# Fitting a nanobody to the helix and strand surface of ErpA

The site on ErpA, an iron-sulfur cluster insertion protein from Clostridia, posed a problem of mixed chemistry. Aromatic and aliphatic side chains from a helix and nearby strands lay beside amides, a carboxylate and exposed backbone. A binder had to cover the oily surface without stranding polar groups that would otherwise be satisfied by water.

Target sequence: MKNVTISEEAYNEFKAFLEENKITDFNIRINFAGFACSGPIFNISVSTAADADEVEKINDITFMYEKSLIEQFGGFIILSSEENEGNGLSLKPVIEPEGGCGGSCAGCH

Starting nanobody sequence: QLQLVESGGGLVQAGGSMRLSCAASRNIENLSLGWHRQAPGKQRELVAKIDRFLITYADSVKGRFTISRDNTKNTVYLQMNSLKVEDTAVYYCAAYDYLIGRSYWGQGTQVTVSS

A model of the two together, with the target as the first chain:
């Protein structure tokens, strides 16, 4: 089962990013942090798996995430800076709800 | 140059909540941002850090504190819940610019948790 999509370029950039932050424990949990104007917000932290988590190993990195997030968002995509049009390393859901702001969110301006 | 200004500190009873803010003088999107604290007689310690989508917490605050940021306001926040007397310290906002290798610190804000 593959719920985290990451190219070789993105993986190398992501691992370097973790090392820049002095992370040596590559047990990485993906968390949902709510919705913003730009859509759903996800973050990562170094953690151990919770009871409801699924675990997915990609090379040296073990990813963990709630199963419900896969049901809601279809999985996760990690893009390199170049893949993200030069806007830096990013973490995005496979299923993106429409903008989160719907065109009238006051916080979007 | 980057200036960081903390606000939101003060006195709070144990079990209570408090939110710290740190306003930056310029865009924060490409910075590692964090909160550190220093209790009397102790060394400064990392409390929480946010770098792009990576978030790190000290073990002593996991589940109680939440770091977040608002890039449109150039502001980073620390929401502190279930406060304990042990959380009493001066809290510092910090930034690190990986492109130029520089660290920036605010002047700190006092948080005092009374029993």
């Amino acid at each position: 089962m593959k719920n985290v999509t990451i190219s070789e370029e993105a993986y190398n950039e992501f691992k370097a990013f973790l090392e820049e932050n002095k992370i040596t424990d590559f047990n990485i949990r993906i968390n949902f942090a709510g919705f913003a104007c730009s859509g759903p917000i996800f973050n990562i932290s170094v953690s151990t798996a919770a009871d409801a988590d699924e675990v997915e190993k990609i090379n040296d990195i073990t990813f963990m995430y709630e199963k419900s997030l896969i049901e809601q968002f279809g999985g996760f995509i990690i893009l390199s800076s170049e893949e993200n049009e030069g806007n830096g390393l990013s973490l995005k859901p496979v299923i993106e709800p429409e903008g989160g702001c719907g065109g009238s969110c006051a916080g979007c301006h | 140059q980057l200036q960081l200004v903390e606000s939101g500190g003060g006195l709070v009873q144990a079990g209570g909540s408090m939110r710290l803010s740190c306003a930056a003088s310029r865009n924060i999107e490409n910075l590692s941002l964090g909160w550190h604290r220093q209790a009397p007689g102790k060394q400064r310690e990392l409390v929480a850090k946010i770098d792009r989508f990576l978030i790190t917490y000290a073990d002593s605050v996991k589940g109680r504190f939440t770091i977040s940021r608002d890039n449109t306001k150039n502001t980073v926040y620390l929401q502190m819940n279930s406060l304990k007397v042990e959380d009493t310290a001066v809290y510092y906002c910090a930034a690190y610019d990986y492109l130029i290798g520089r660290s920036y610190w605010g002047q700190g804000t006092q948080v005092t948790v009374s029993s």

Residues are numbered sequentially along each chain, not by an antibody scheme. Every structure and binding outcome here was predicted by computation, and none was measured. Each round edited the incumbent, the best design up to that point.

## Round 1: I55L

Binder I55, in CDR2, rested against target N43 and shared a backbone hydrogen bond with target I44. In predicted binding, the I55L variant outperformed the starting design and became the incumbent. Leucine kept the same contacts, so they did not explain the gain.

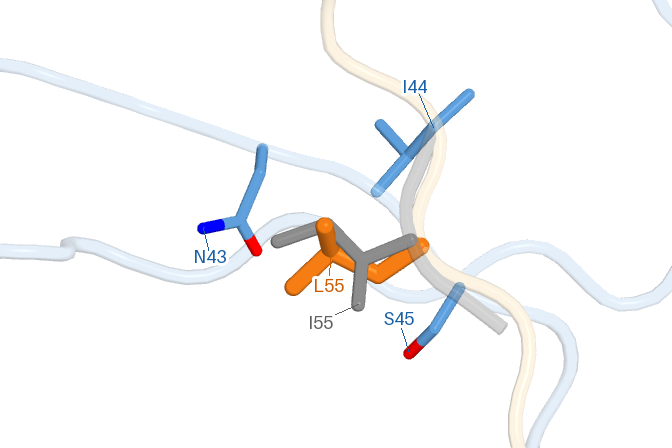
I55L beside target N43, I44 and S45, with the old side chain gray, the new one orange and target residues blue. The close-ups each come from a single predicted structure, whose polar contacts are dashed; only those that persist from model to model count as bonds in the text.

## Round 2: R52L

Binder R52, in CDR2, lay against target F17 and formed a salt bridge with target E20. Carrying R52L, the binder was severely impaired in predicted binding, and the edit was dropped. No reliable bound arrangement emerged, suggesting that leucine could not replace arginine's long reach and charged tip.

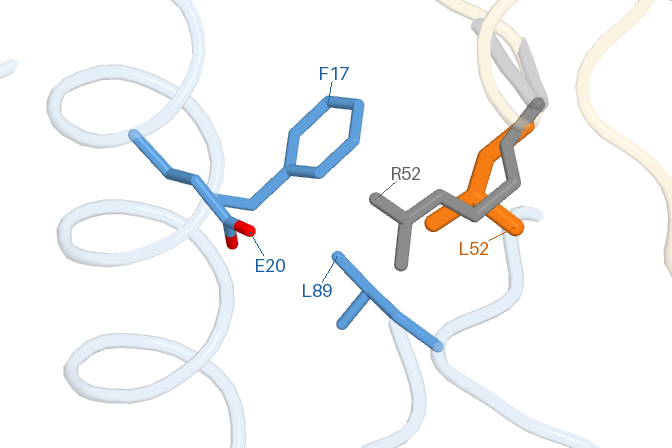
R52L with target F17, E20 and L89.

## Round 3: L54I

Binder L54, in CDR2, nestled among target F17, L18, N21 and I44. The computed effect of L54I was to reduce binding sharply, so the incumbent stayed. The variant could not be placed with confidence. Isoleucine has leucine's size but branches nearer the backbone, which pointed to a problem of shape.

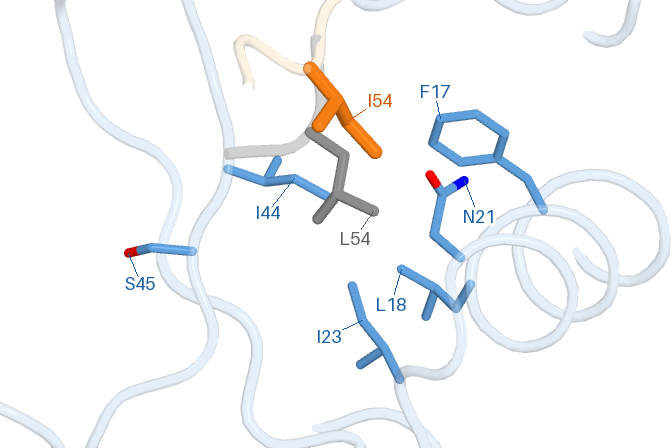
L54I among target F17, L18, N21 and I44.

## Round 4: N30D

Binder N30, in CDR1, had no lasting contact with the target. The N30D variant was predicted to associate about as readily as the incumbent and was not kept. Aspartate found no steady partner either, so its charge probably mattered little.

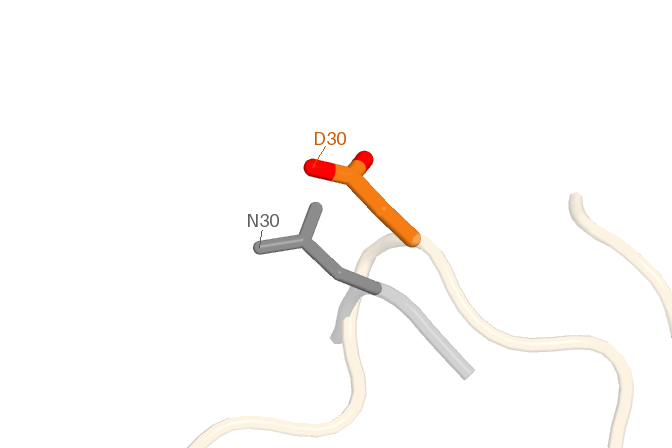
N30D, with no target residue near enough to draw.

## Round 5: K49T

Binder K49, in CDR2, donated a hydrogen bond to target N21. The K49T variant underperformed the incumbent in modelled binding and was set aside. Threonine made no persistent contact, probably because it was too short to reach the amide.

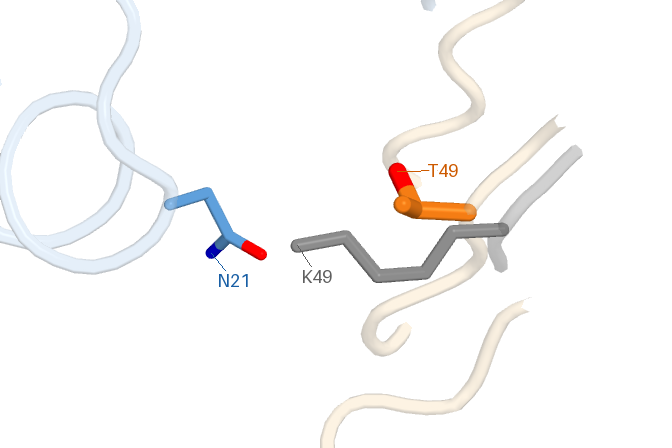
K49T with target N21.

## Round 6: Y98K

Binder Y98, in CDR3, only grazed target E20. With Y98K, the binder had improved predicted binding and became the incumbent. Lysine lay against target E20 and formed a salt bridge with it. That pairing likely outweighed any repulsion from binder D51, which now sat near the same glutamate.

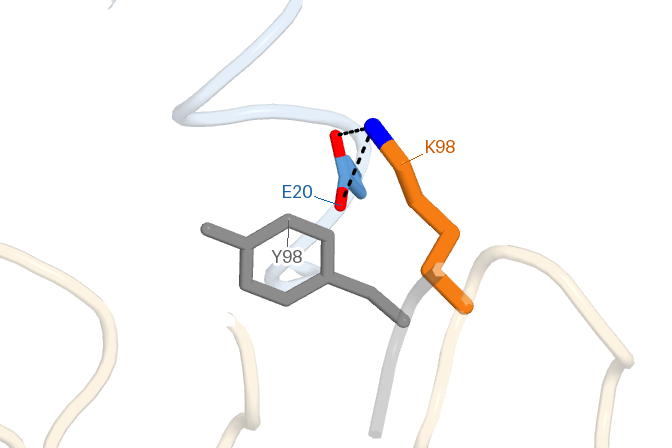
Y98K with target E20.

## Round 7: F53Y

Binder F53, in CDR2, sat among target F14, F17, I44, L89, S90 and L91, its backbone hydrogen-bonded to that of target I44. F53Y was predicted to reduce binding greatly and was rejected. No dependable complex emerged. The added hydroxyl may have lacked room or a partner in this largely nonpolar pocket.

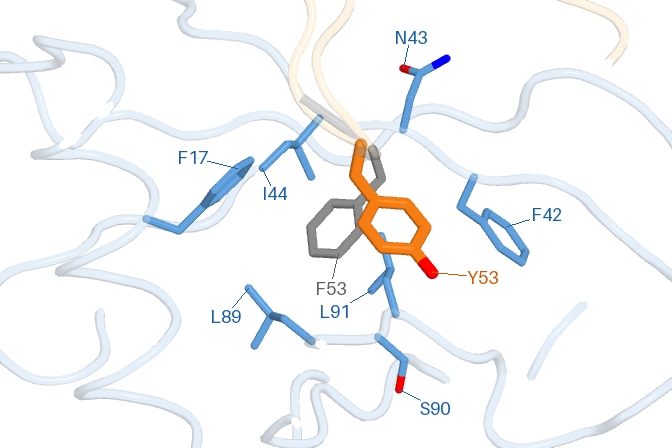
F53Y among target F17, I44, L89 and L91.

## Round 8: F53P

The same pocket-filling binder phenylalanine was changed to proline. The F53P variant was expected to associate far less readily than the incumbent, which stayed. Its position on the target was unresolved. Proline lacks both the aromatic ring and a backbone NH, so packing and backbone pairing may both have suffered.

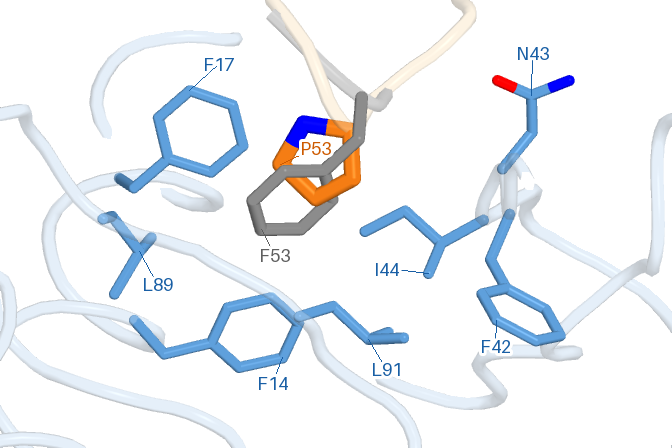
F53P among target F14, F17, I44 and L91.

## Round 9: F53L

Leucine next replaced binder F53, whose ring touched target F14 and F17 along with the rest of the pocket. In predicted binding, F53L underperformed the incumbent and was not kept. Leucine retained the backbone bond and contacts with target I44, L89, S90 and L91, but missed both phenylalanines, probably underfilling the pocket. Elsewhere, binder L54 reached target I23 and binder D51 left target F17.

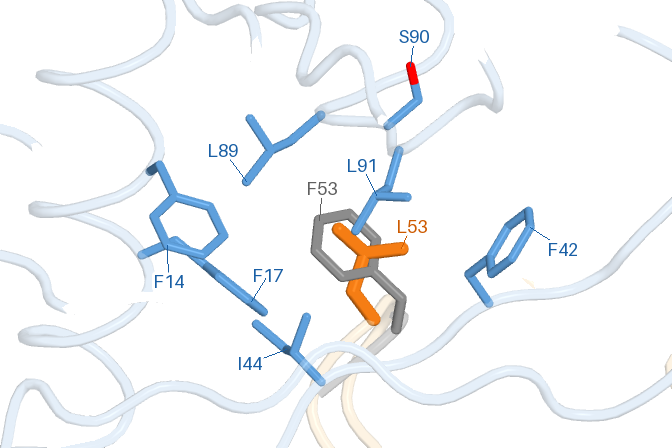
F53L among target F14, F17, I44 and L89.

## Round 10: L55S

Binder L55 leaned on target N43 and paired with the backbone of target I44. Carrying L55S, the binder was impaired in computed binding, so leucine stayed. Serine kept the pairing and added a hydrogen bond to that backbone, but lost the packing against target N43, apparently a poor exchange. Binder K49 also lost its bond to target N21, while binder D51 moved away from target E20.

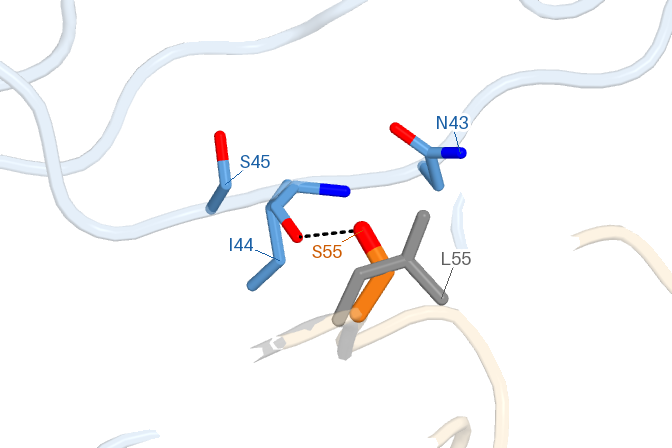
L55S beside target N43, I44 and S45.

## Round 11: R52F

In this incumbent, binder R52 touched target F17 without its earlier salt bridge. The predicted effect of R52F was a steep loss of binding, and the edit was discarded. No convincing bound structure appeared. A lost salt bridge could not explain this, so arginine's flexibility or overall charge may have been what both hydrophobic replacements lacked.

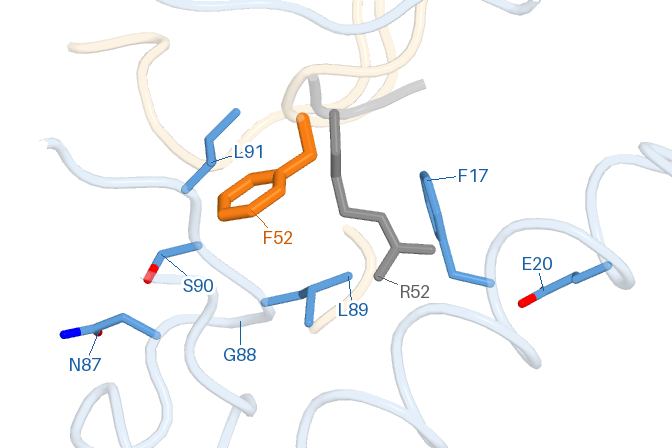
R52F with target F17, E20, G88 and L89.

## Round 12: S32I

Binder S32, in CDR1, made no consistent contact with the target. The S32I variant was predicted to associate more readily than the incumbent and replaced it. Isoleucine made no steady contact either, leaving the gain unexplained, although an effect on the binder's own loops was possible.

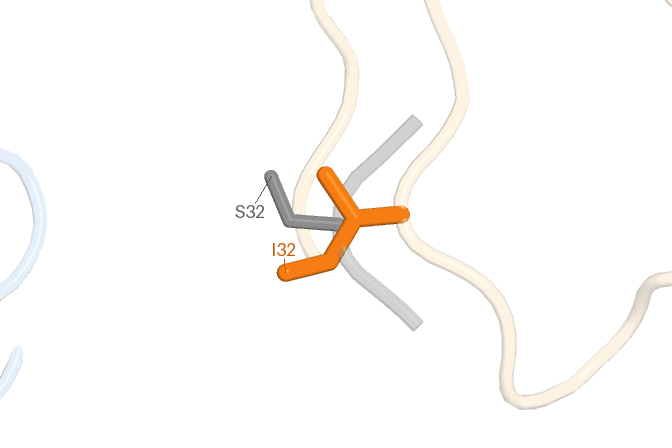
S32I, with no target residue close enough to show.

## Round 13: L54V

Binder L54 contacted target F17, N21 and I44. The L54V variant fell far short of the incumbent in modelled binding and was dropped. Its placement was uncertain. Valine, like isoleucine, branches at the beta carbon, reinforcing the inference that this spot suited leucine's more distant fork.

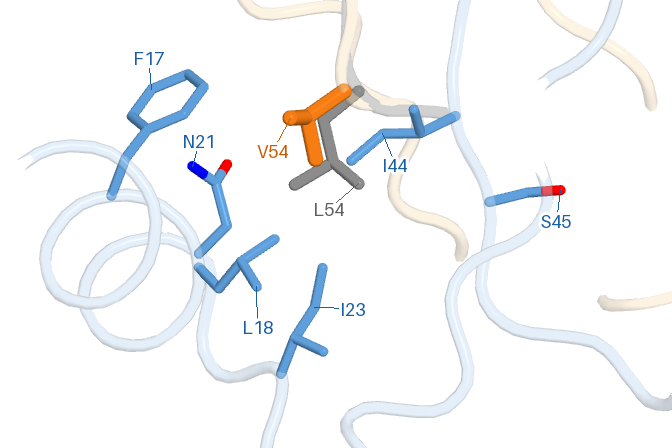
L54V among target F17, N21, I23 and I44.

## Round 14: D51E and L55P

In CDR2, binder D51 touched target F17 and hydrogen-bonded to target N21, while binder L55 met target N43 and the backbone of target I44. Carrying D51E and L55P together, the binder improved in predicted binding and became the incumbent.

The nanobody shifted on the target. Binder E51 touched target F17 and lay near the like-charged target E20, while binder P55 kept the packing on target N43 but gave up the backbone bond. Binder positions 49 and 51 lost their bonds to target N21, and binder F53 left target F17. In exchange, binder framework residue R19 bonded to the backbone of target F35, and binder E29 and L54 reached target N87 and I23, respectively. The new seating may have produced the gain, but neither edit could be credited alone.

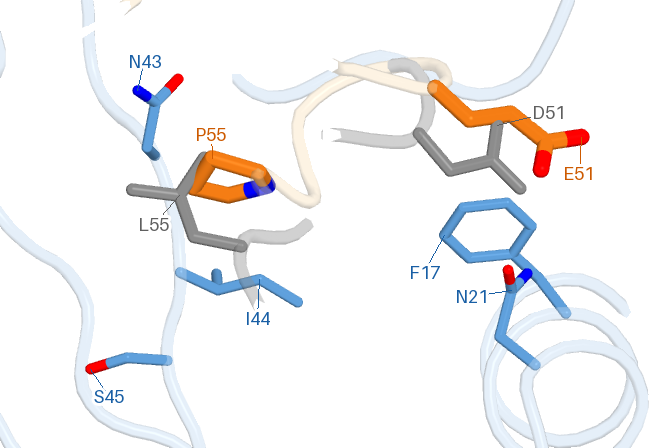
D51E and L55P with target F17, N21, N43 and I44.

## Round 15: F53W

Binder F53 now touched target F14, I44, L89, S90 and L91. F53W was computed to reduce binding heavily, so phenylalanine stayed. Tryptophan kept those contacts and the backbone bond, but binder framework residues R19, T66 and S68 lost target F35, A33 and I41, respectively. The larger ring may have levered the framework away.

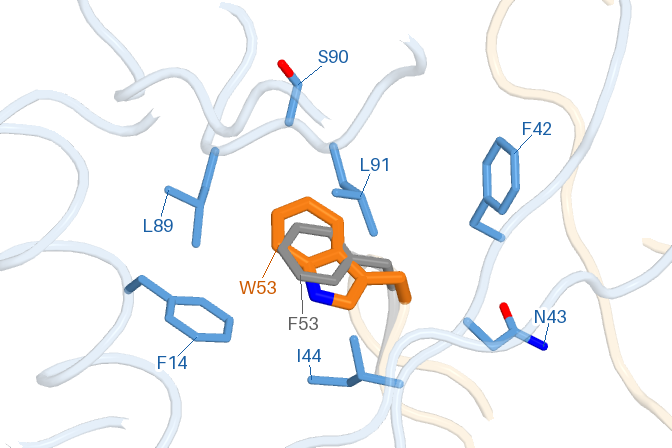
F53W among target F14, I44, L89 and L91.

## Round 16: E51S and R52I

Binder E51 and R52 both rested on target F17, with the former near target E20. The variant with E51S and R52I was predicted to associate far less readily than the incumbent and was rejected. No trustworthy complex resulted. Losing arginine fitted the earlier results at that position, but the serine's share was unknown.

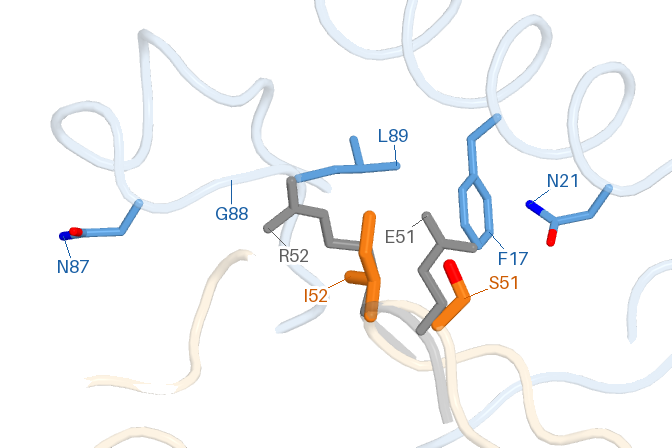
E51S and R52I with target F17, N21 and L89.

## Round 17: N30P

Binder N30 now brushed target N87 and G88. The N30P variant's predicted binding roughly paralleled that of the incumbent, which was retained. Proline had no stable contact, although binder E29 gained a bond to the backbone of target G88 and binder R52 reached target L89. Position 30 again appeared peripheral.

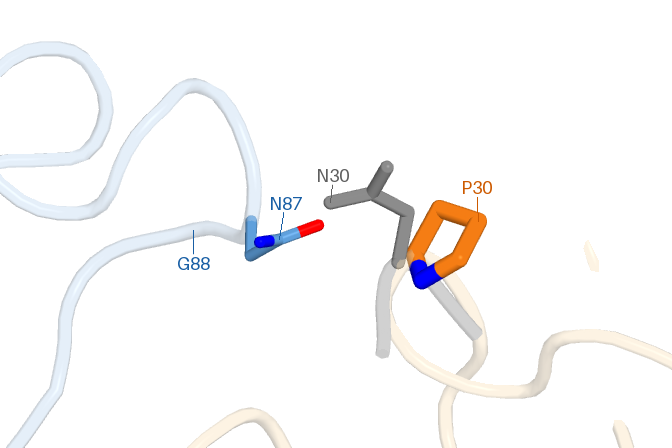
N30P near target N87 and G88.

## Round 18: P55F

Binder P55 sat against target N43. With P55F, the binder was greatly impaired in modelled binding, and proline stayed. Phenylalanine kept that contact and restored the backbone bond to target I44, but the nanobody shifted. Binder K49 regained target N21 and binder R52 engaged target G88 and L89, while binder R19, E29 and T66 lost target F35, N87 and A33, respectively. The bulky ring probably imposed a poorer seating, despite the recovered hydrogen bonds.

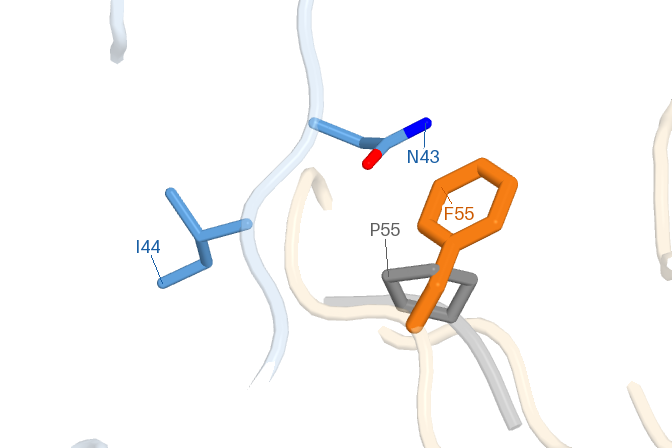
P55F beside target N43 and I44.

## Round 19: E29L

Binder E29, in CDR1, hydrogen-bonded to target N84 and touched target N87. E29L did essentially nothing to predicted binding and was not adopted. Leucine kept only the contact with target N87, suggesting that the hydrogen bond contributed little.

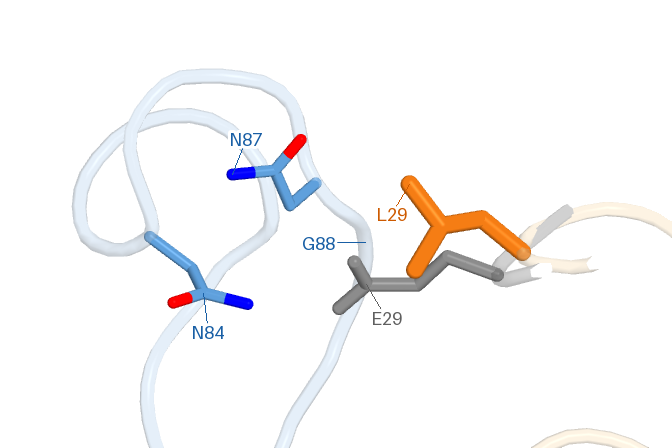
E29L near target N84, N87 and G88.

## The design carrying S32I, D51E, I55P and Y98K

The best design overall came from round 14, with position 55 having reached proline by way of leucine. Its predicted binding was far better than the starting design's, and its interface was modelled with confidence.

Final nanobody sequence: QLQLVESGGGLVQAGGSMRLSCAASRNIENLILGWHRQAPGKQRELVAKIERFLPTYADSVKGRFTISRDNTKNTVYLQMNSLKVEDTAVYYCAAYDKLIGRSYWGQGTQVTVSS

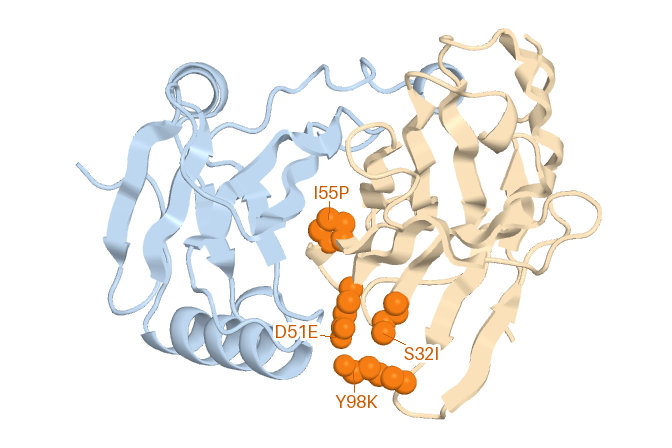
The whole final complex, with the target pale blue, the binder pale orange and side chains that differ from the start as orange spheres.

## What ErpA wanted from a binder

The predictions favored an interface centered on CDR2, with closely specified shapes. Binder position 53 did best with phenylalanine in the pocket around target F14, I44, L89 and L91: leucine was worse, and tyrosine, tryptophan and proline were far worse. Position 54 favored leucine over beta-branched residues against target F17, N21, I23 and I44. Position 52 favored arginine over hydrophobic replacements beside target F17.

Around that core, the predictions favored lysine at binder position 98 to pair with target E20, and a modest nonpolar residue at position 55 against target N43, either leucine or, better, proline together with binder E51. Serine and phenylalanine were choices to avoid there. Lysine beat threonine at position 49 in the earlier seating, isoleucine helped at position 32 for unclear reasons, and positions 29 and 30 tolerated the edits tried.

The framework completed the modelled interface, with binder R19, T66, I67, S68, D70, K73 and Y77 meeting the target between A33 and N43. Bulky CDR2 edits that loosened this region fared poorly even with their local contacts intact, so the predictions favored side chains that fitted their own site while leaving the whole nanobody seated.